# Side-chain requirements of an antibody Fv designed against ribosomal protein uS17

The starting design was an antibody Fv modelled against the strands and an adjoining loop of small ribosomal subunit protein uS17 from the Parcubacteria group.

Target sequence: MKNTKESQSTTVKSTAKKRQFTGVVESVSESKTIRVRVKTQKMHKKYRKQYTESTKYAVHDEKEQAIIGNTVVFEECRPLSKSKRWRLISVIS

Starting design: VH: EVQLVQSGAEVKKPGSSVKVSCKASGGSISNAENSWVRQAPGQGLEWMGAIILIIDKTNYAQKFQGRVTITADESTSTAYMELSSLRSEDTAVYYCARRELLIPGPEYWGQGTLVTVSS VL: NFMLTQPHSVSESPGKTVTISCTRSSGSIASFPVQWYQQRPGSAPTTVIYENDKRASGVPDRFSGSIDSSSNSASLTISGLKTEDEADYYCQSVDKKTAEAIFGGGTKLTVL

In silico complex, binder last:
Amino acid sequence: MKNTKESQSTTVKSTAKKRQFTGVVESVSESKTIRVRVKTQKMHKKYRKQYTESTKYAVHDEKEQAIIGNTVVFEECRPLSKSKRWRLISVIS
Amino acid sequence: EVQLVQSGAEVKKPGSSVKVSCKASGGSISNAENSWVRQAPGQGLEWMGAIILIIDKTNYAQKFQGRVTITADESTSTAYMELSSLRSEDTAVYYCARRELLIPGPEYWGQGTLVTVSS
Amino acid sequence: NFMLTQPHSVSESPGKTVTISCTRSSGSIASFPVQWYQQRPGSAPTTVIYENDKRASGVPDRFSGSIDSSSNSASLTISGLKTEDEADYYCQSVDKKTAEAIFGGGTKLTVL
Repeated sequence: MKNTKESQSTTVKSTAKKRQFTGVVESVSESKTIRVRVKTQKMHKKYRKQYTESTKYAVHDEKEQAIIGNTVVFEECRPLSKSKRWRLISVIS
Repeated sequence: EVQLVQSGAEVKKPGSSVKVSCKASGGSISNAENSWVRQAPGQGLEWMGAIILIIDKTNYAQKFQGRVTITADESTSTAYMELSSLRSEDTAVYYCARRELLIPGPEYWGQGTLVTVSS
Repeated sequence: NFMLTQPHSVSESPGKTVTISCTRSSGSIASFPVQWYQQRPGSAPTTVIYENDKRASGVPDRFSGSIDSSSNSASLTISGLKTEDEADYYCQSVDKKTAEAIFGGGTKLTVL
């Protein structure tokens, strides 16, 4: 049985590829901007214990296609404004 | 795969309330959309509302606004639906459904809970 | 909200193919993924198709889903019909304005 709990966004941003994340749309109140919640489980190296980290991203949605509750994939992009460095790639559910 | 087990059938009088529970055996309730759908005898499926804990949002169908309350308890992996001011036309089977978020996948359904409202 | 219109009933013989339509009254069928649920008599619904055309685990490959923007509809196609396919079938989408789930009225499939 598959037990699916968390976003599996990885990782080390480096030079080769743009980082992608999957999250749930929390807000669509701004023009062409969605707010996306990403939860990540991490291991605390010092205490060797899993914990959940939750981060909210401002994501550019040029076509205004996402709604609250959608699961979306987004990625790093050149800054579109002072606070927007992420763009919507797809709505996956 | 998620298995959803709902509380047992209930018989209620008009004007009272009912609270139906839905416990999941897998997945994180905070990373899921938990929906409630009812079906009156011989009728189709009717969406009542949903809760999404990861974004702290609850949404209700307009028809039930003011009478339905949907909550969830993360520690027990259990969602709840409470319907107040019951009428005879609220007699139905009440289903919970859960869709995992963050990865693609189908909705999973509970077995249903018959609520009978009779005087 | 929009409506999803399904035929009230369809019937076909074992071994044949049936298609159940689901027509959206306003806004595009492509604006939100369509789900299909099967409900056998006395049982809870189960998902057969999610995200327009993906089969749920354990669903035979003779079940398929599609959408067609020109008719603004979704379709569930069942080939090689078996008597066990006799059930009610519901399509479902979401109204993006209200975030409400919308079900079709349901289609009773009879396998003669």

Binder residues are marked HC (heavy chain) or LC (light chain), with sequential numbering along each chain. All structures and effects on binding were computed by a predictive model, not measured.

HC I54 lay against target V24 and K39, and HC I55 against V24 through E26. In CDR-H3, HC R99 hydrogen-bonded to target S93, HC L101 touched V24, and HC L102 covered T22 and G23 while its backbone bonded to T71. HC I103 met target T4, and HC P104 met I92. LC F32 and LC K96 both rested on target I67. Each mutant was compared with the best design up to that point, termed the parent sequence.

## 1. HC L101I and HC I103M

Together, HC L101I and HC I103M were predicted to weaken binding. The original residues had touched target V24 and T4, respectively, whereas the mutant could not be placed reliably. Keeping both side chains hydrophobic was apparently insufficient, although neither edit could be blamed individually.

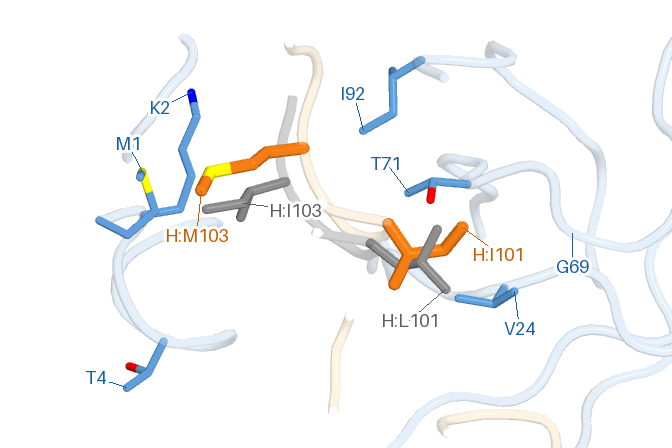
HC L101I and HC I103M near target T4, V24 and T71, with old side chains in gray, new ones in orange and target residues in blue. Dashes in these pictures mark polar contacts in a single prediction; a bond that most other predictions lack is treated as absent in the text.

## 2. HC I103G and LC K96P

Pairing HC I103G with LC K96P was predicted to diminish binding. Side chains that had met target T4 and I67 were replaced, and no dependable binding mode emerged. Glycine loosens a backbone and proline restricts it, so either could have disturbed its loop.

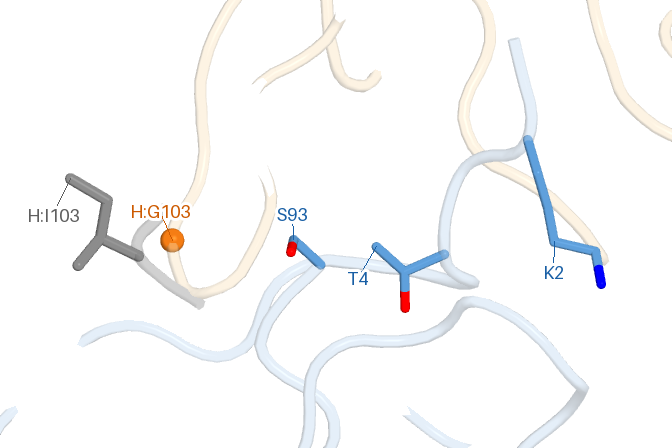
HC I103G with target K2, T4 and S93.

## 3. HC G26T and HC P104I

HC G26T with HC P104I left predicted binding about the same. HC position 26 had no persistent target contact in either form. Although the Fv shifted, isoleucine rested on target I92 as proline had, suggesting that either nonpolar residue could serve. The parent sequence was retained.

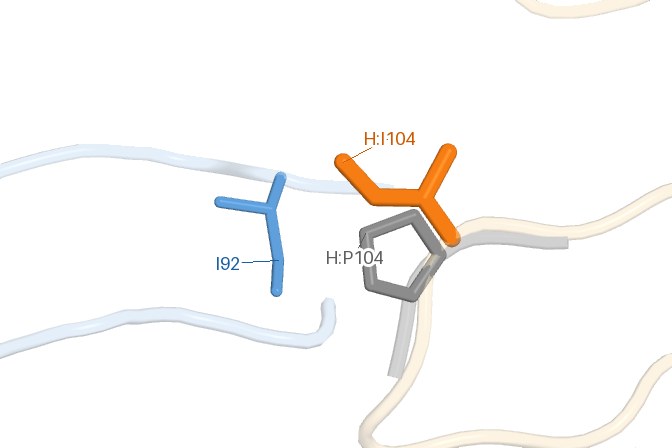
HC P104I beside target I92.

## 4. HC S28Y and HC I55V

The combination of HC S28Y and HC I55V was predicted to weaken binding. HC S28 had made no lasting contact, while HC I55 had lain along target V24, V25 and E26. The mutant's placement was too uncertain to show whether the added ring or the shortened side chain mattered.

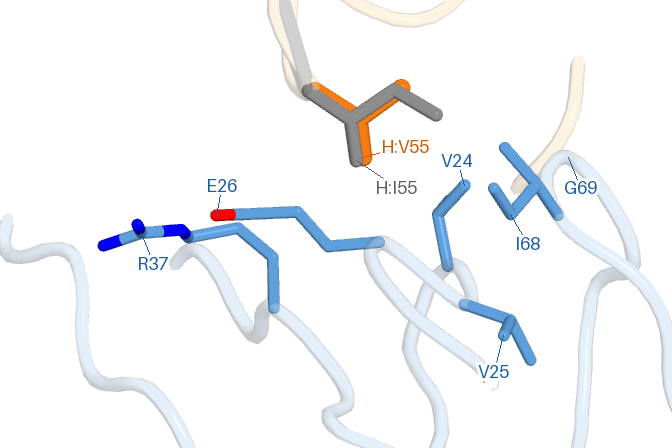
HC I55V, laid onto the parent's pose, near target V24, V25 and E26.

## 5. HC I103K

HC I103K made little difference to predicted binding and was not adopted. Isoleucine had contacted target T4, whereas lysine only grazed T71 and I92 in a shifted complex. Tolerance of a charged replacement suggested that the hydrophobic contact with T4 contributed little.

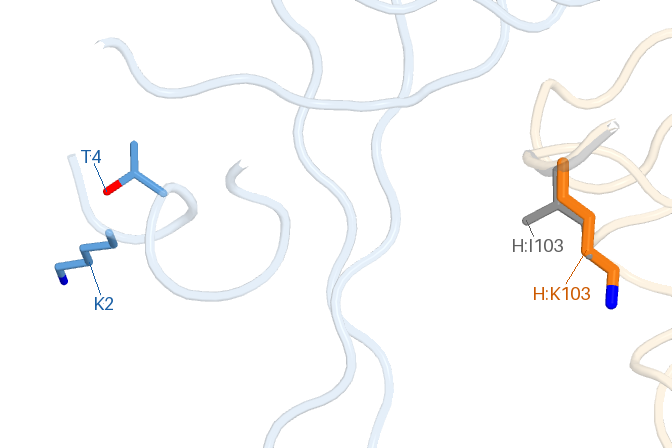
HC I103K with target K2 and T4.

## 6. HC R99S

On its own, HC R99S was predicted to diminish binding. Arginine had hydrogen-bonded to target S93, and without it the model found no convincing arrangement of the complex. Serine is also polar, but was probably too short to bridge the same distance.

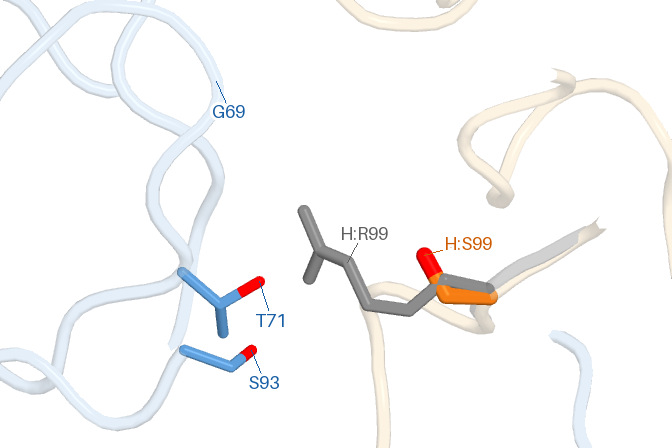
HC R99S, superimposed on the parent's pose, with target G69, T71 and S93.

## 7. HC L101V and LC K96P

Weaker binding was predicted for HC L101V with LC K96P. The parent residues had touched target V24 and I67, but the mutant's contacts could not be assigned with confidence. LC K96P had now appeared in two unfavorable mutants, though never alone, so its role remained unresolved.

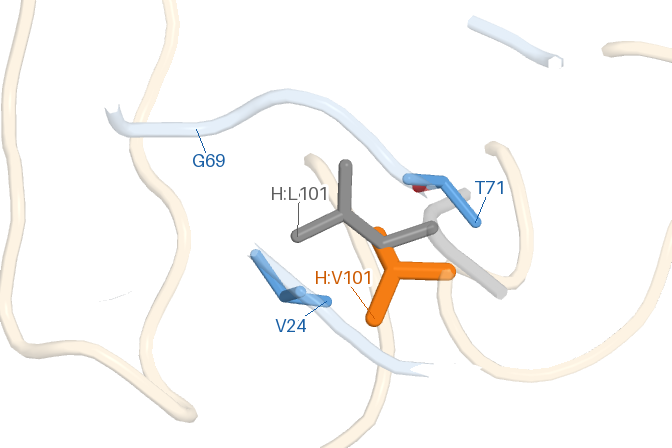
HC L101V near target V24, G69 and T71.

## 8. LC F32Q

LC F32Q was predicted to strengthen binding, and this mutant became the parent sequence. Phenylalanine had simply leaned on target I67. Glutamine kept that contact and added hydrogen bonds to N70 and the Q65 backbone, suggesting that its amide satisfied polar groups a phenyl ring could not. The Fv also moved, bringing LC P33 against target S93 and letting LC K96 touch Q65 and bond to the E64 backbone.

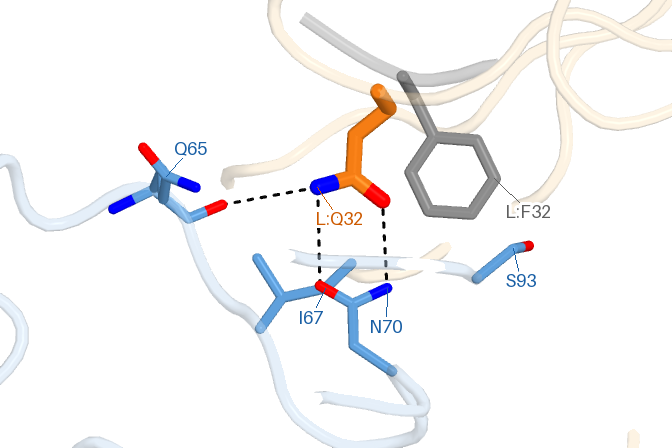
LC F32Q among target Q65, I67, N70 and S93.

## 9. HC S30R and HC L102Y

Introduced together, HC S30R and HC L102Y were predicted to boost binding, and both were carried forward. HC position 30 made no consistent contact before or after. Tyrosine preserved leucine's contacts with target G23 and V24 and extended to R37 and K39, whose long side chains can lie against an aromatic ring. It was thus the likelier contributor, although the edits were not separated.

Elsewhere, HC R99 gained hydrogen bonds to target T71 and the G69 backbone, and the LC A30 backbone bonded to target Q65. HC I54 lost contact with target V24, as did LC Q32 with I67.

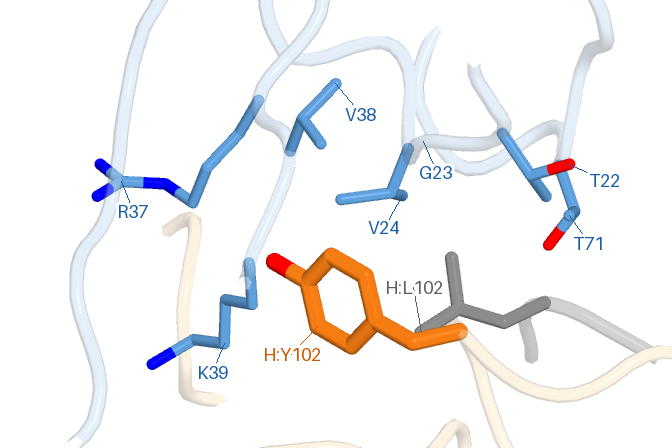
HC L102Y with target G23, V24, R37 and K39.

## 10. LC P33L

The edit LC P33L was predicted to weaken binding. Proline had fitted against target V91, I92 and S93, whereas leucine reached only I92. Despite some gains elsewhere, the backbones of LC A30 and LC S31 lost their hydrogen bonds to target Q65. Proline's rigidity may therefore have held CDR-L1 in a suitable shape.

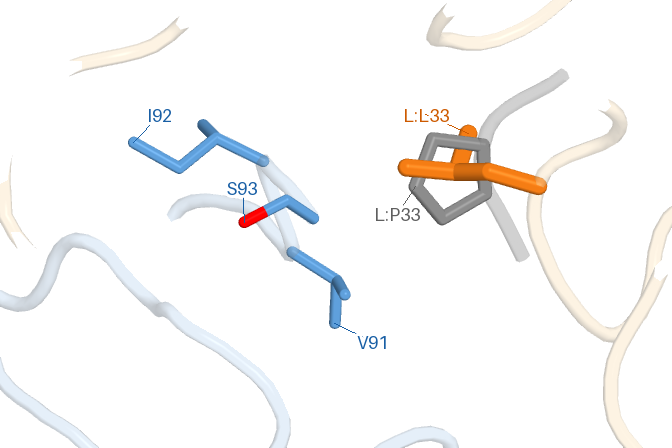
LC P33L beside target V91, I92 and S93.

## 11. HC I55V

Predicted binding was essentially unchanged by HC I55V, which was not retained. Valine kept isoleucine's contact with target E26 and also touched I68, so a smaller branched residue appeared adequate. The outcome of mutant 4 may have reflected HC S28Y or the different parent sequence.

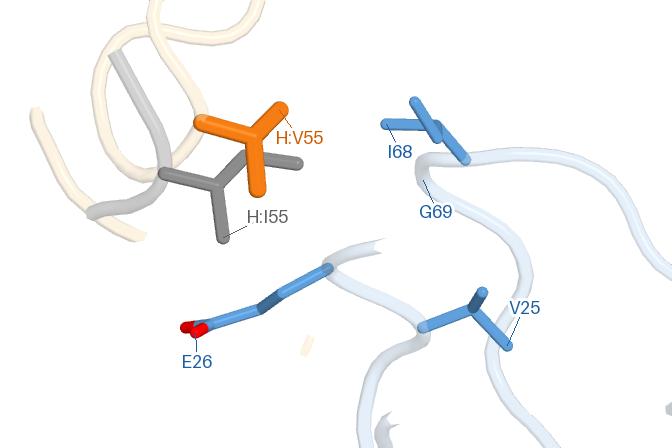
HC I55V near target V25, E26 and I68.

## 12. LC A30G and LC Q32F

LC A30G combined with LC Q32F was predicted to diminish binding. Phenylalanine lay against target V91 and S93, giving up glutamine's hydrogen bonds to Q65 and N70. The backbone bonds from LC positions 30 and 31 to target Q65 also disappeared. This agreed with mutant 8, although glycine's flexibility could have contributed.

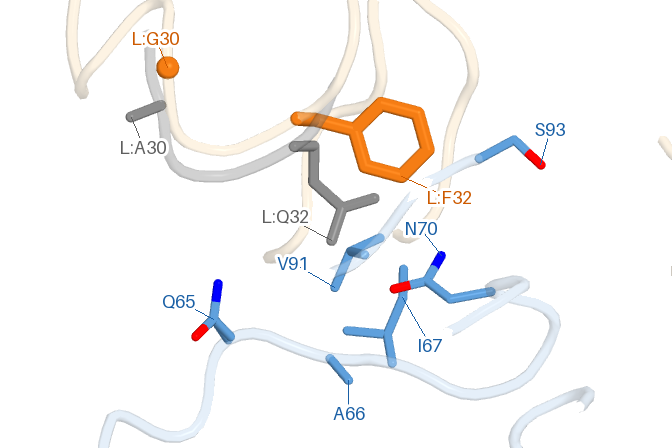
LC Q32F and LC A30G with target Q65, N70, V91 and S93.

## 13. HC E100Q and LC Q32Y

No appreciable change in binding was predicted for HC E100Q with LC Q32Y, and the parent sequence stood. HC position 100 lost only a glancing contact with target T71. LC Y32 lacked glutamine's bond to the target Q65 backbone, but touched I67 and still bonded to N70, which may explain why it was tolerated. As the complex shifted, HC Y102 gained contacts, while HC R99 lost its bonds to target T71 and S93.

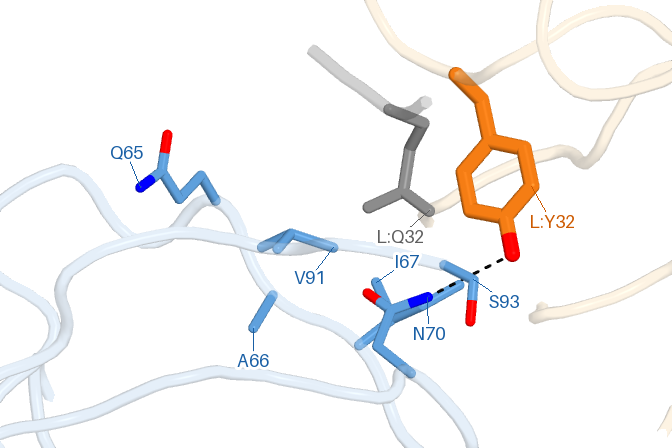
LC Q32Y among target Q65, I67 and N70.

## 14. HC I54W

With HC I54W, predicted binding stayed roughly level, and the edit was set aside. Like isoleucine, tryptophan lay against target R37 and K39, and it added a hydrogen bond to E26. The extra bulk and new bond apparently offered no net advantage beside these basic residues.

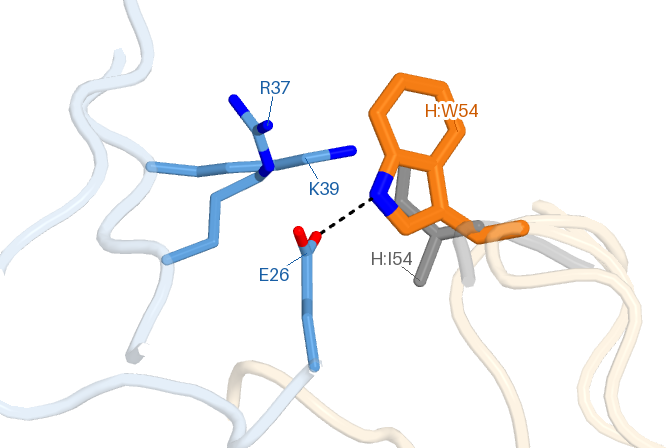
HC I54W with target E26, R37 and K39.

## 15. HC Y102V

HC Y102V was predicted to weaken binding severely. Tyrosine had spanned target G23, V24, R37 and K39, and the valine mutant yielded no trustworthy pose. A short, branched side chain probably could not cover this stretch of the strands.

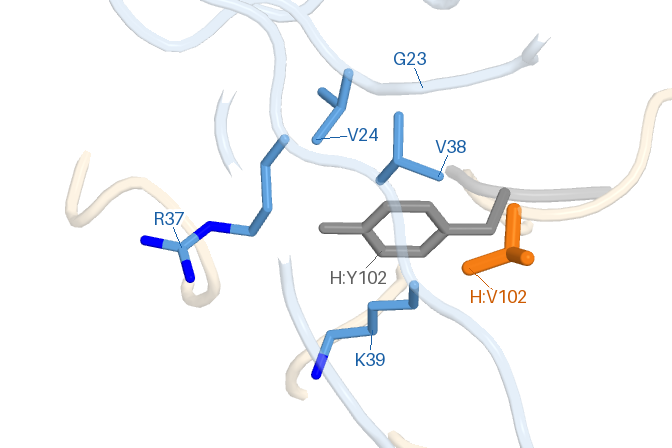
HC Y102V, overlaid on the parent's pose, with target G23, V24, R37 and K39.

## 16. HC R99S and LC K96V

Jointly, HC R99S and LC K96V were predicted to diminish binding sharply. Serine kept none of arginine's hydrogen bonds to target G69, T71 and S93. Valine still touched target I67 but lost lysine's contacts with E64 and Q65. The Fv shifted, and HC P104 parted from target I92. Mutant 6 pointed to the missing arginine as one cause, but the lysine's share was unknown.

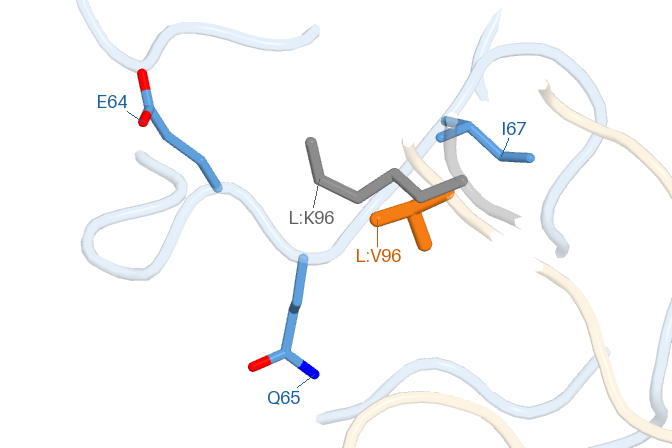
LC K96V near target E64, Q65 and I67.

## 17. HC I54E

HC I54E was predicted to boost binding and entered the parent sequence. Where isoleucine had merely rested on target R37 and K39, glutamate formed salt bridges with both while remaining against R37. Nearby, the contact between HC N31 and target K39 became a hydrogen bond. That bond had also appeared in the neutral mutants 11 and 14, making charge complementarity the more plausible explanation.

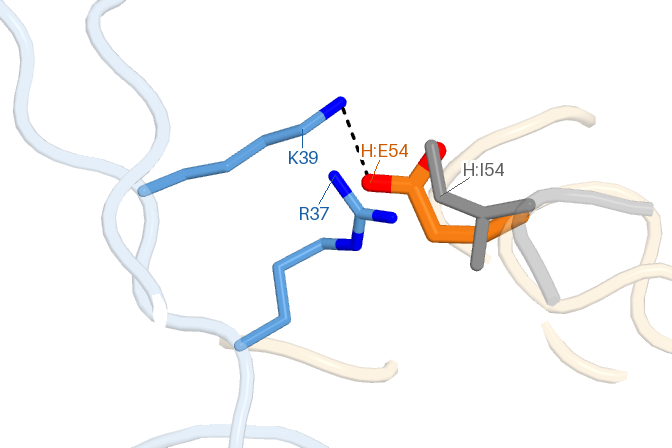
HC I54E beside target R37 and K39.

## 18. HC E54F

HC E54F was predicted to weaken binding, so glutamate was kept. The salt bridges to target R37 and K39 vanished, and phenylalanine settled against V24 and E26. In the altered pose, HC Y102 lost contact with target R37 and V38, and HC I52 with G69. Aromatic bulk again seemed a poor substitute for negative charge.

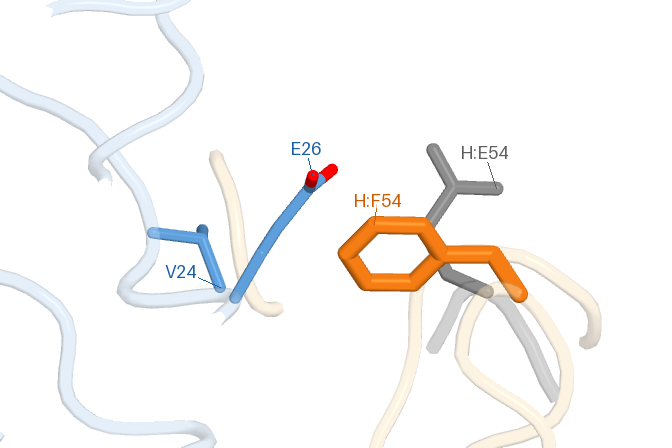
HC E54F near target V24 and E26, with the parent binder laid onto the new pose.

## The preferred design and its interface

Mutant 17 was the best overall, with predicted binding far stronger than that of the starting design. It carried HC S30R, HC I54E, HC L102Y and LC F32Q.

Final design: VH: EVQLVQSGAEVKKPGSSVKVSCKASGGSIRNAENSWVRQAPGQGLEWMGAIILEIDKTNYAQKFQGRVTITADESTSTAYMELSSLRSEDTAVYYCARRELYIPGPEYWGQGTLVTVSS VL: NFMLTQPHSVSESPGKTVTISCTRSSGSIASQPVQWYQQRPGSAPTTVIYENDKRASGVPDRFSGSIDSSSNSASLTISGLKTEDEADYYCQSVDKKTAEAIFGGGTKLTVL

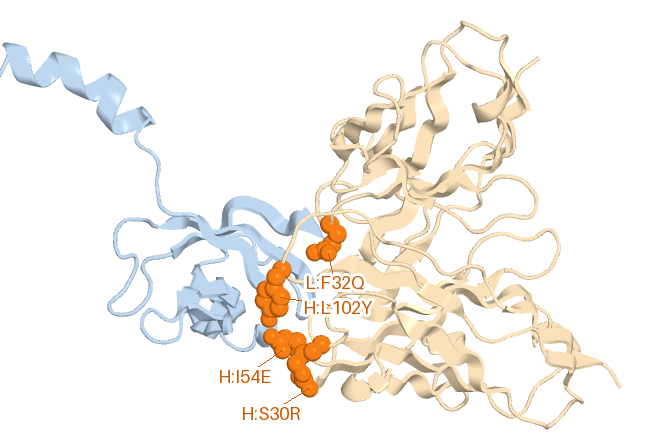
The final complex, with the target in pale blue, the binder in pale orange and side chains differing from the start as orange spheres.

Against the target's strands, the predictions favored a large aromatic residue, tyrosine, at HC 102 to cover G23, V24 and R37 through K39. They also favored an acidic residue at HC 54 to pair with target R37 and K39, and a long hydrogen-bond donor, arginine, at HC 99 to reach G69, T71 and S93. In the light chain, they favored a hydrogen-bonding side chain at LC 32 facing target N70, and proline at LC 33 against V91 through S93. LC K96 engaged the target loop around E64, although its contribution was never isolated.

HC positions 55, 103 and 104 each tolerated a replacement without predicted gain. The predictions argued against short side chains at HC 99 or HC 102, hydrophobic residues in place of HC E54, phenylalanine at LC 32 and leucine at LC 33.